# Substitutions in a minibinder against a DUF1273 family protein

The target is a DUF1273 family protein from Actinomycetes.

Target sequence: MRIAITGHRDLDETTTARVDAAIRELLRDHGTRDIVGVSCLADGADQIFARAVLELGGRLEVIVPATGYAAALGARARRGFEELKARAAVVLPLRHPRPGPGPYREAGLAMLARVDRLIAVWDGAPARGRGGTAEVVEYARRQKMDVQVIWPAGATRTGAPAT

Starting binder: QLDAFLAVFEIFLDNLFDTIRAFFAAENDDDGDDDDREKRRERFAKKIERQFSFMQIFLKDYREEEEEEEQQ

Here is the predicted structure of the unmutated complex.
Amino acid sequence: MRIAITGHRDLDETTTARVDAAIRELLRDHGTRDIVGVSCLADGADQIFARAVLELGGRLEVIVPATGYAAALGARARRGFEELKARAAVVLPLRHPRPGPGPYREAGLAMLARVDRLIAVWDGAPARGRGGTAEVVEYARRQKMDVQVIWPAGATRTGAPAT
Amino acid sequence: QLDAFLAVFEIFLDNLFDTIRAFFAAENDDDGDDDDREKRRERFAKKIERQFSFMQIFLKDYREEEEEEEQQ
């Protein structure tokens, strides 16, 4: 069973814990044997998923959208990226010279072409442009791919302004 | 530009070839139940169609980027 992840990066600590539990429950429900997880290893949902796949005995495949992608992550997320990539069975660099919405959109398409199902950590908001979670979900649903949406009750994003 | 296009395009081709190889490996091991063969072929065709659809979106984006550059 080949499963991709997409989702928001800016999860608070409580939301992170709830998302982790929900992802692990979904992975167990699909059977943990022979799971192949596909991720770009972004902060938040991507790295939560990747850790869960490996800890449940699955294989990890990584798509790197562009040169400098890891450098554009925050320090903690960059360390997680390097640790998880080192444990991946497959690493596929897309060789775009700079990160950005275009390379992220193409990584999403390449990822969807490699999998049977999508997990989306997503608040349901419509797409605001290219390369985001809503766009990946739209493509998957257009092709009748199984999409499992996770957004725990009371979930918030750390980057949301109070006002 | 060319390197990025080829890297992405190659991923789509590898996925197609892997799907084709896996399907024909299963056909060779089949014990001849007609209903199971028909269901496997249907799933195979749907998976191929989906992979082509994602590749077509990628190619449409490439064409649109070329058109935008020409308009500048």

All structures and changes in binding described here are predicted, not measured.

## V8T

V8, in the binder's first helix, rests against target L94. Introduce V8T and what you get is a predicted improvement in binding. T8 meets target E106 and hydrogen-bonds to it, so the gain probably comes from adding a hydroxyl with little change in size. This candidate becomes the template, the best design so far, on which further substitutions are made.

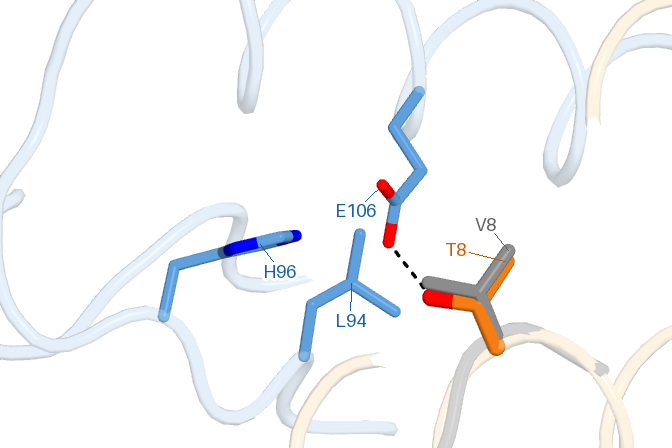
V8T near target L94, H96 and E106, with the old side chain gray, the new one orange and target residues blue. Here and below, any dashes link polar atoms that lie close in one sampled model; the text counts only contacts that most of the models share.

## S53G

S53, in the binder's second helix, hydrogen-bonds to target Q143. Computationally, the candidate carrying S53G binds comparably to the template, which stays. G53 only grazes Q143, and binder R50 loses its bonds to the target backbone. New contacts elsewhere, including a salt bridge from binder E65 to target R105, may compensate.

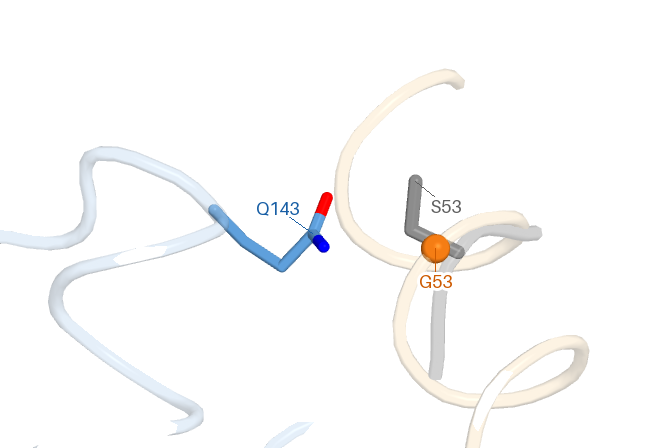
S53G beside target Q143.

## F54Y

Binder F54, in helix 2, sits among target L109, L112, A113, Y139, Q143 and M145. For this binder, F54Y is predicted to be binding-neutral, and it is not kept. Tyrosine touches the same residues, suggesting that this largely hydrophobic pocket accepts either ring.

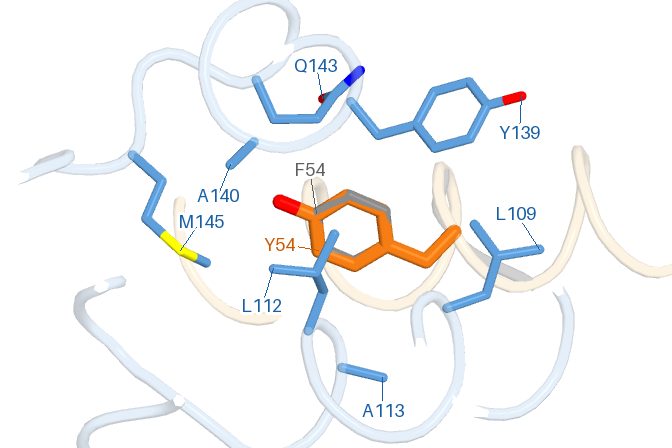
F54Y among target L109, L112, A113, Y139, Q143 and M145.

## A7W

Binder A7, in helix 1, touches target R95. The A7W mutant is expected to bind more avidly than the template, and replaces it. W7 stays against R95 and hydrogen-bonds to the backbone of target P93, while binder D3 gains a salt bridge to R95. A large ring with a hydrogen-bond donor likely reaches what a methyl group cannot.

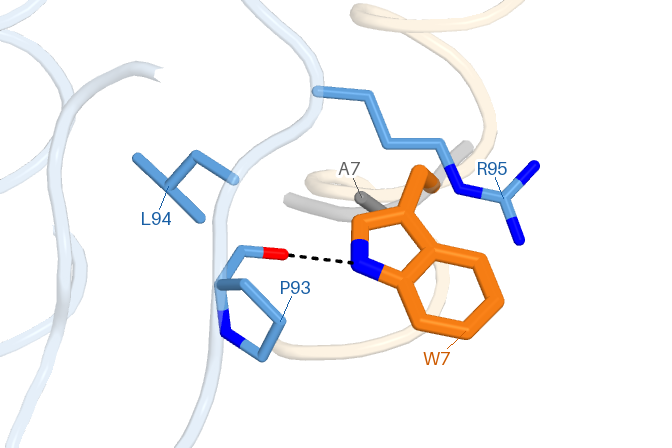
A7W beside target P93, L94 and R95.

## F54T

The ring of binder F54 occupies the pocket lined by target L109, L112, Y139 and their neighbors. Introduce F54T and the prediction is a large decline in binding, so the template stands. T54 retains only contact with L109 and a hydrogen bond to target Q143. The small polar side chain probably leaves most of the pocket empty.

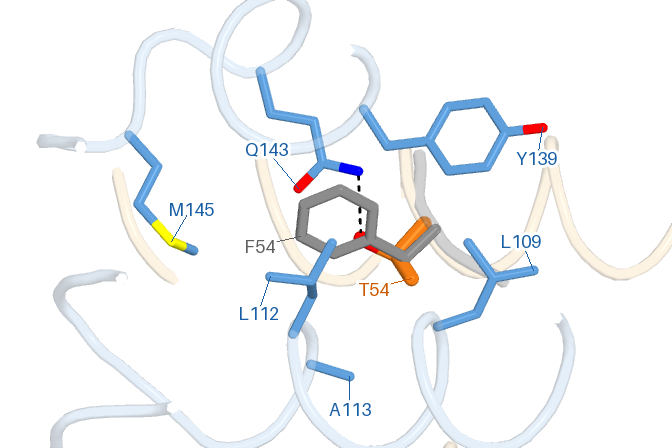
F54T among target L109, L112, A113, Y139, Q143 and M145.

## D3W

Binder D3, near the start of helix 1, forms a salt bridge with target R95. Computationally, the D3W candidate compares unfavorably with the template and is dropped. W3 finds no lasting partner on the target, so the substitution appears to give up a charge pair for nothing in return.

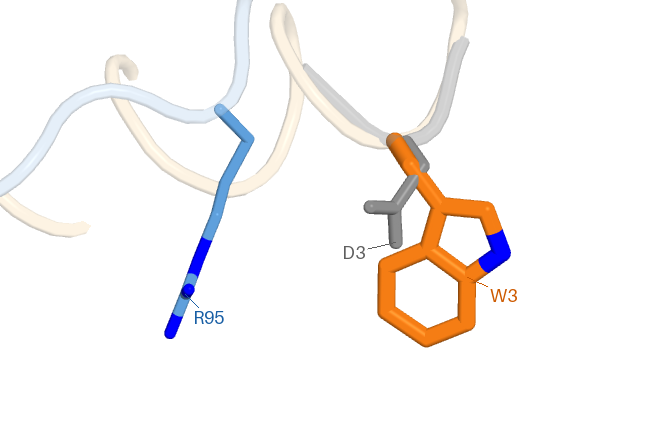
D3W beside target R95.

## F12Y

Binder F12, in helix 1, lies against target L109, A110 and A113. For this binder, F12Y is predicted to hinder binding, and F12 stays. Y12 hydrogen-bonds to the A110 backbone but leaves L109, and binder R50 loses its bonds to the target backbone. Accommodating the hydroxyl may pull the ring away from a better hydrophobic fit.

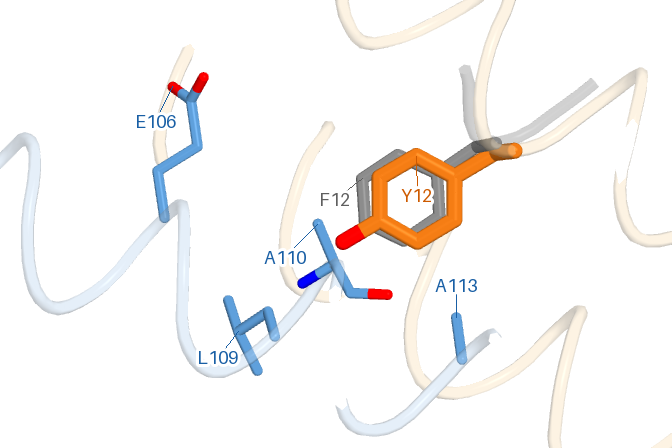
F12Y with target E106, L109, A110 and A113.

## I57V and F58H

In binder helix 2, I57 touches target L109 and Y139, and F58 touches target E106. The I57V/F58H mutant is expected to bind less avidly than the template and is set aside. Both new residues keep the same partners, so the contacts do not explain the decline. Reduced hydrophobic surface is plausible, but neither substitution can be singled out.

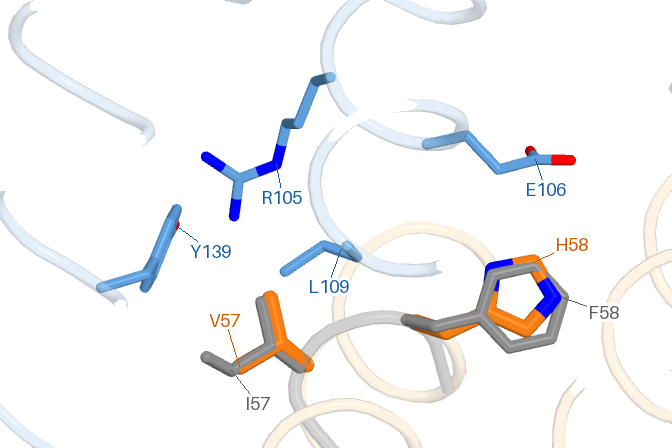
I57V and F58H with target R105, E106, L109 and Y139.

## I11A

Binder I11, in helix 1, leans on target L92. Introduce I11A and what you get is a steep fall in predicted binding, so I11 stays. A11 has no consistent contact with the target, and binder D3 and A4 both lose hold of target R95. The bulk of isoleucine may help seat this whole stretch of helix.

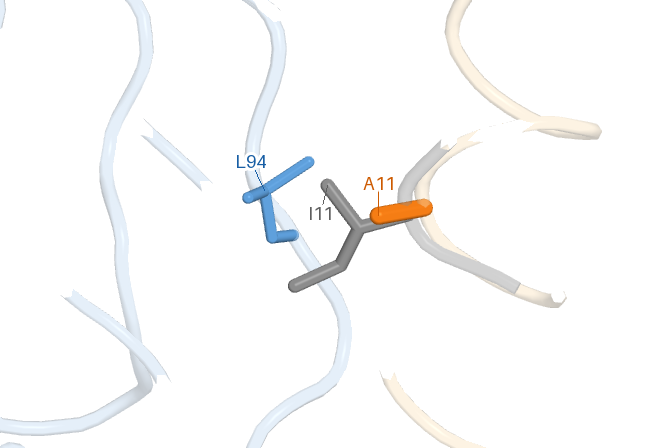
I11A near target L94, with the old binder laid onto the new pose.

## A4E and F58H

Binder A4, in helix 1, touches target R95, while binder F58 lies against target E106. Computationally, the candidate carrying A4E and F58H binds far less favorably than the template and is discarded. It cannot be placed reliably on the target, so there are no trustworthy contacts to explain the loss or divide it between the substitutions.

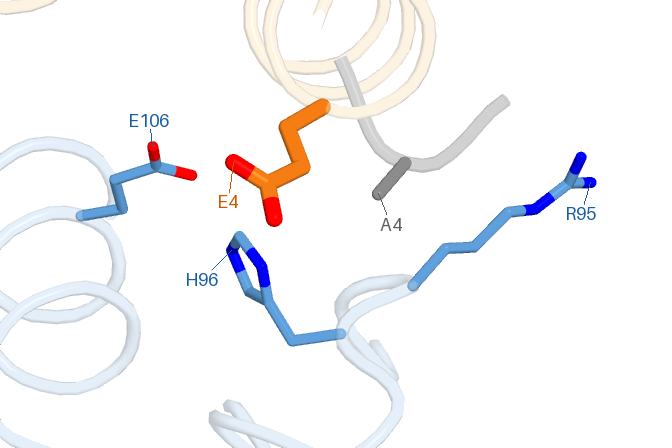
A4E with target R95, H96 and E106.

## T8R

Binder T8 hydrogen-bonds to target E106. For this binder, T8R is predicted to hinder binding severely, and T8 stays. R8 does form a salt bridge with E106, but binder W7 loses its bond to target P93, and binder D3 and A4 part from target R95. The long side chain probably displaces the start of helix 1, where threonine fits compactly.

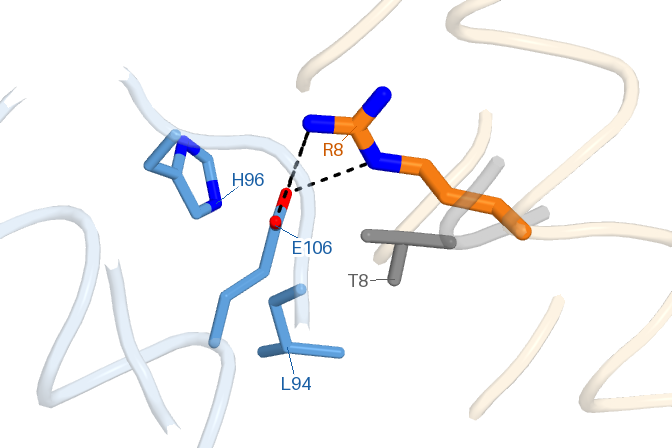
T8R near target L94, H96 and E106.

## A4E and S53G

Binder A4 contacts target R95, and binder S53 hydrogen-bonds to target Q143. The A4E/S53G mutant is expected to bind much as the template does and is not adopted. E4 hydrogen-bonds to target H96, G53 nearly loses Q143, and the salt bridge from binder D3 disappears. Since A4E is tolerated here, its earlier pairing may have suffered from F58H or from the combination.

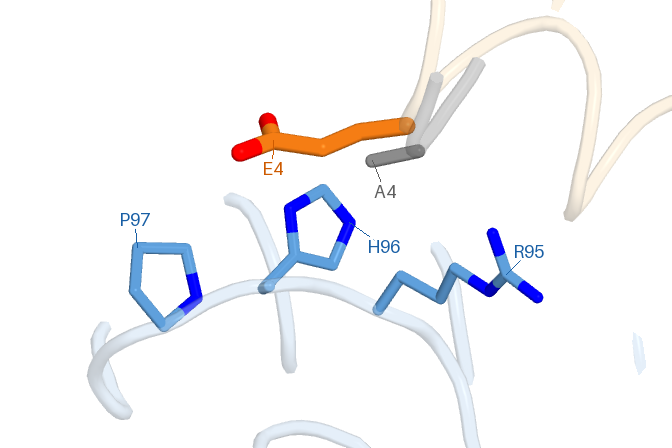
A4E beside target R95, H96 and P97.

## I11E

Binder I11 makes a hydrophobic contact with target L92. Introduce I11E and predicted binding drops sharply, leaving the template unchanged. No dependable bound arrangement emerges, so contacts offer no explanation. Together with I11A, the result suggests that this position needs both bulk and nonpolar character.

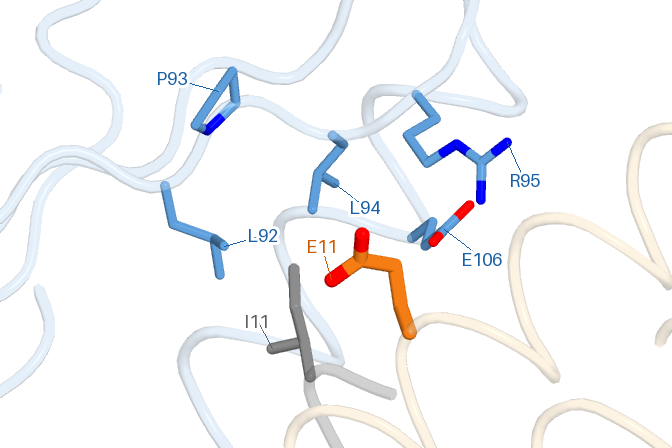
I11E with target L92, P93, L94, R95 and E106.

## W7H and D61N

Binder W7 bonds to the target P93 backbone and touches R95, while binder D61, in helix 2, forms a salt bridge with target R105. Computationally, the candidate carrying W7H and D61N compares favorably with the template and takes its place. H7 keeps tryptophan's contacts and adds target L94, and N61 holds R105 through a hydrogen bond. The smaller ring may fit the target loop more closely, but the gain could come from either substitution or both.

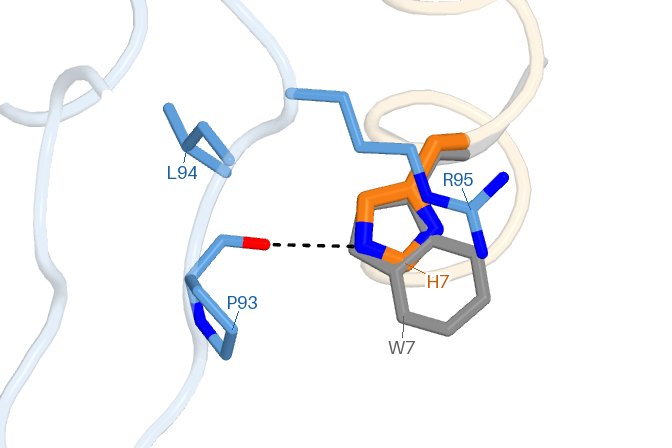
W7H beside target P93, L94 and R95.

## F54Y with H7 and N61 in place

Binder F54 still sits among target L109, L112, A113, Y139, Q143 and M145. For this binder, F54Y is again binding-neutral in the prediction, and F54 stays. Y54 has the same partners, so the hydroxyl seems to be accommodated without contributing.

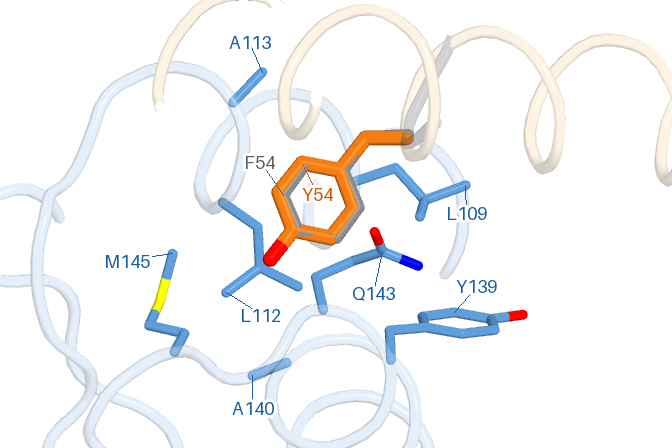
F54Y with target L109, L112, A113, Y139, Q143 and M145.

## R50K and Q51Y

In binder helix 2, R50 hydrogen-bonds to the backbone of target Q143 and K144 and touches M145, while binder Q51 touches target A113. The R50K/Q51Y mutant is expected to bind less avidly than the template and is dropped. Both new side chains merely brush the target. Lysine lacks arginine's branched hydrogen-bonding group and tyrosine may fit poorly, but their effects cannot be separated, and the S53G candidates lose the same R50 bonds without net cost.

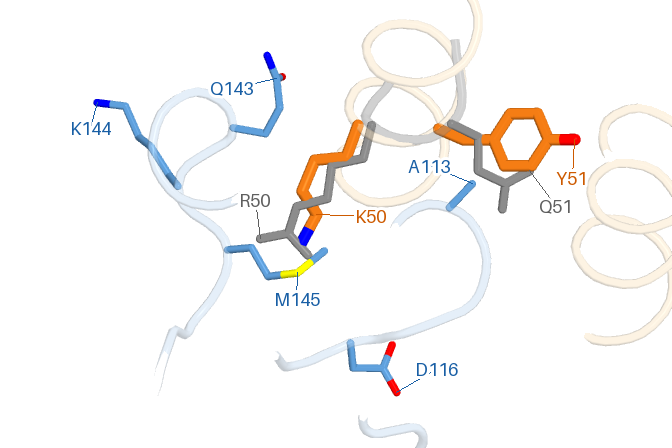
R50K and Q51Y with target A113, D116, Q143, K144 and M145.

## H7V

Binder H7 bonds to the target P93 backbone and lies along L94 and R95. Introduce H7V and what you get is a decline in predicted binding, so H7 stays. V7 touches only R95. Like alanine, valine has neither a ring nor a side-chain hydrogen-bond donor, which may be why tryptophan and histidine suit this site better.

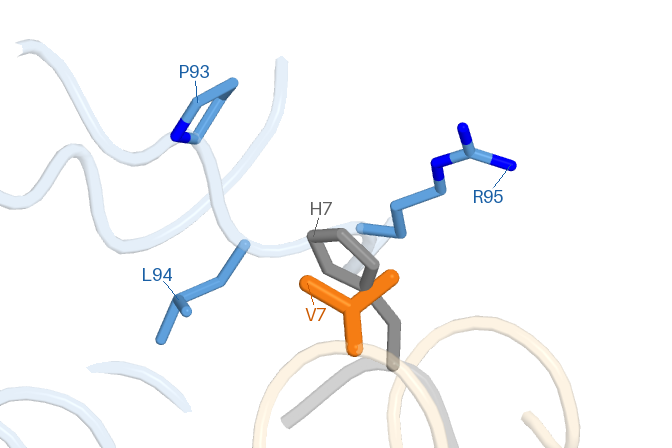
H7V beside target P93, L94 and R95.

## A4L and H7D

Binder A4 touches target R95 and H96, and binder H7 spans target P93 to R95. Computationally, the candidate carrying A4L and H7D binds much less favorably than the template and is rejected. L4 adds contact with target P97, and D7 engages both the backbone and the charge of R95, but the P93 bond and binder D3's salt bridge are lost. D7 may compete with D3 for R95, though the contacts do not readily explain so large a loss, and A4L may share in it.

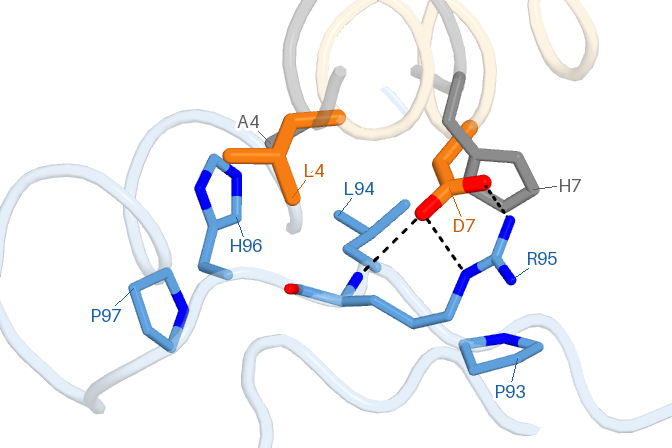
A4L and H7D along target P93, L94, R95, H96 and P97.

## N15S and A26V

In binder helix 1, N15 hydrogen-bonds to the target A113 backbone, and A26 has no regular target partner. For this binder, N15S with A26V is predicted to be binding-neutral, and neither is kept. S15 touches A113 and hydrogen-bonds to target R114, while V26 remains out of contact. One polar interaction apparently stands in for another.

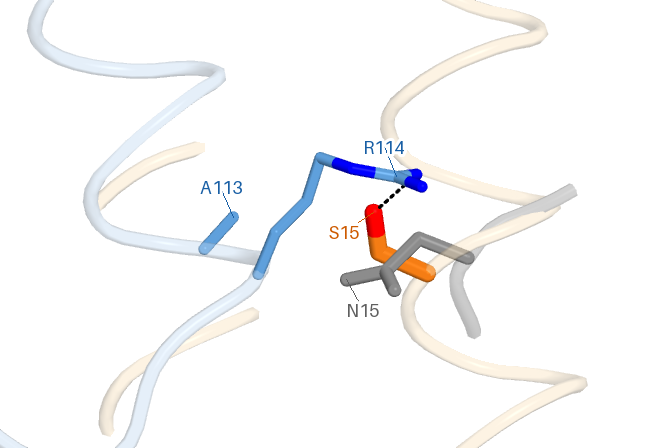
N15S beside target A113 and R114.

## V8T, A7H and D61N together

The best design overall carries V8T, A7H (by way of W7) and D61N. It is predicted to bind far better than the starting binder, and its interface is modelled with confidence.

Final binder: QLDAFLHTFEIFLDNLFDTIRAFFAAENDDDGDDDDREKRRERFAKKIERQFSFMQIFLKNYREEEEEEEQQ

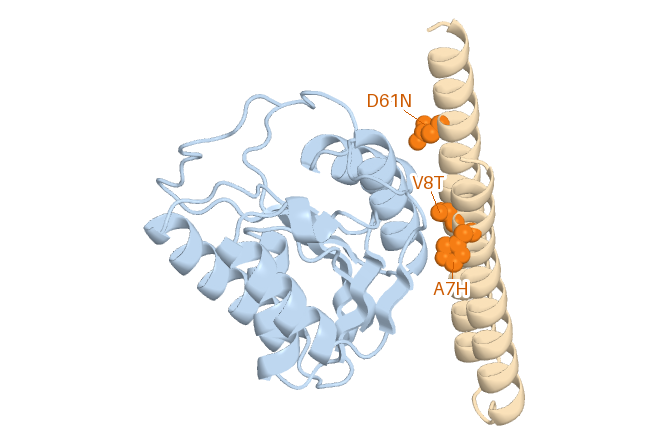
The final complex, with the target pale blue, the binder pale orange and the side chains from A7H, V8T and D61N as orange spheres.

## What this target wants from a binder

The predictions favor a hydrophobic center. Binder position 54 needs an aromatic ring, phenylalanine or tyrosine, in the pocket around target L109, L112, Y139 and M145, whereas position 12 prefers phenylalanine to tyrosine. Isoleucine is favored at binder position 11, although it has no persistent target contact in the final model. Binder I57 and F58 are best retained, on evidence from paired substitutions only.

Around that center, the predictions favor well-fitted polar groups on the binder: a ring at 7 that can hydrogen-bond to the target P93 backbone, threonine at 8 facing target E106, and aspartate at 3 facing target R95. Support for binder N61, R50 and Q51 comes only from pairs. Binder positions 15, 26 and 53 tolerate the substitutions tried.

The changes to avoid, by these predictions, are a small polar residue at 54, a small or acidic one at 11, arginine at 8, valine at 7, tryptophan at 3, and the pairs A4L/H7D and A4E/F58H. A new salt bridge is no assurance of better predicted binding when neighboring contacts are lost along with it.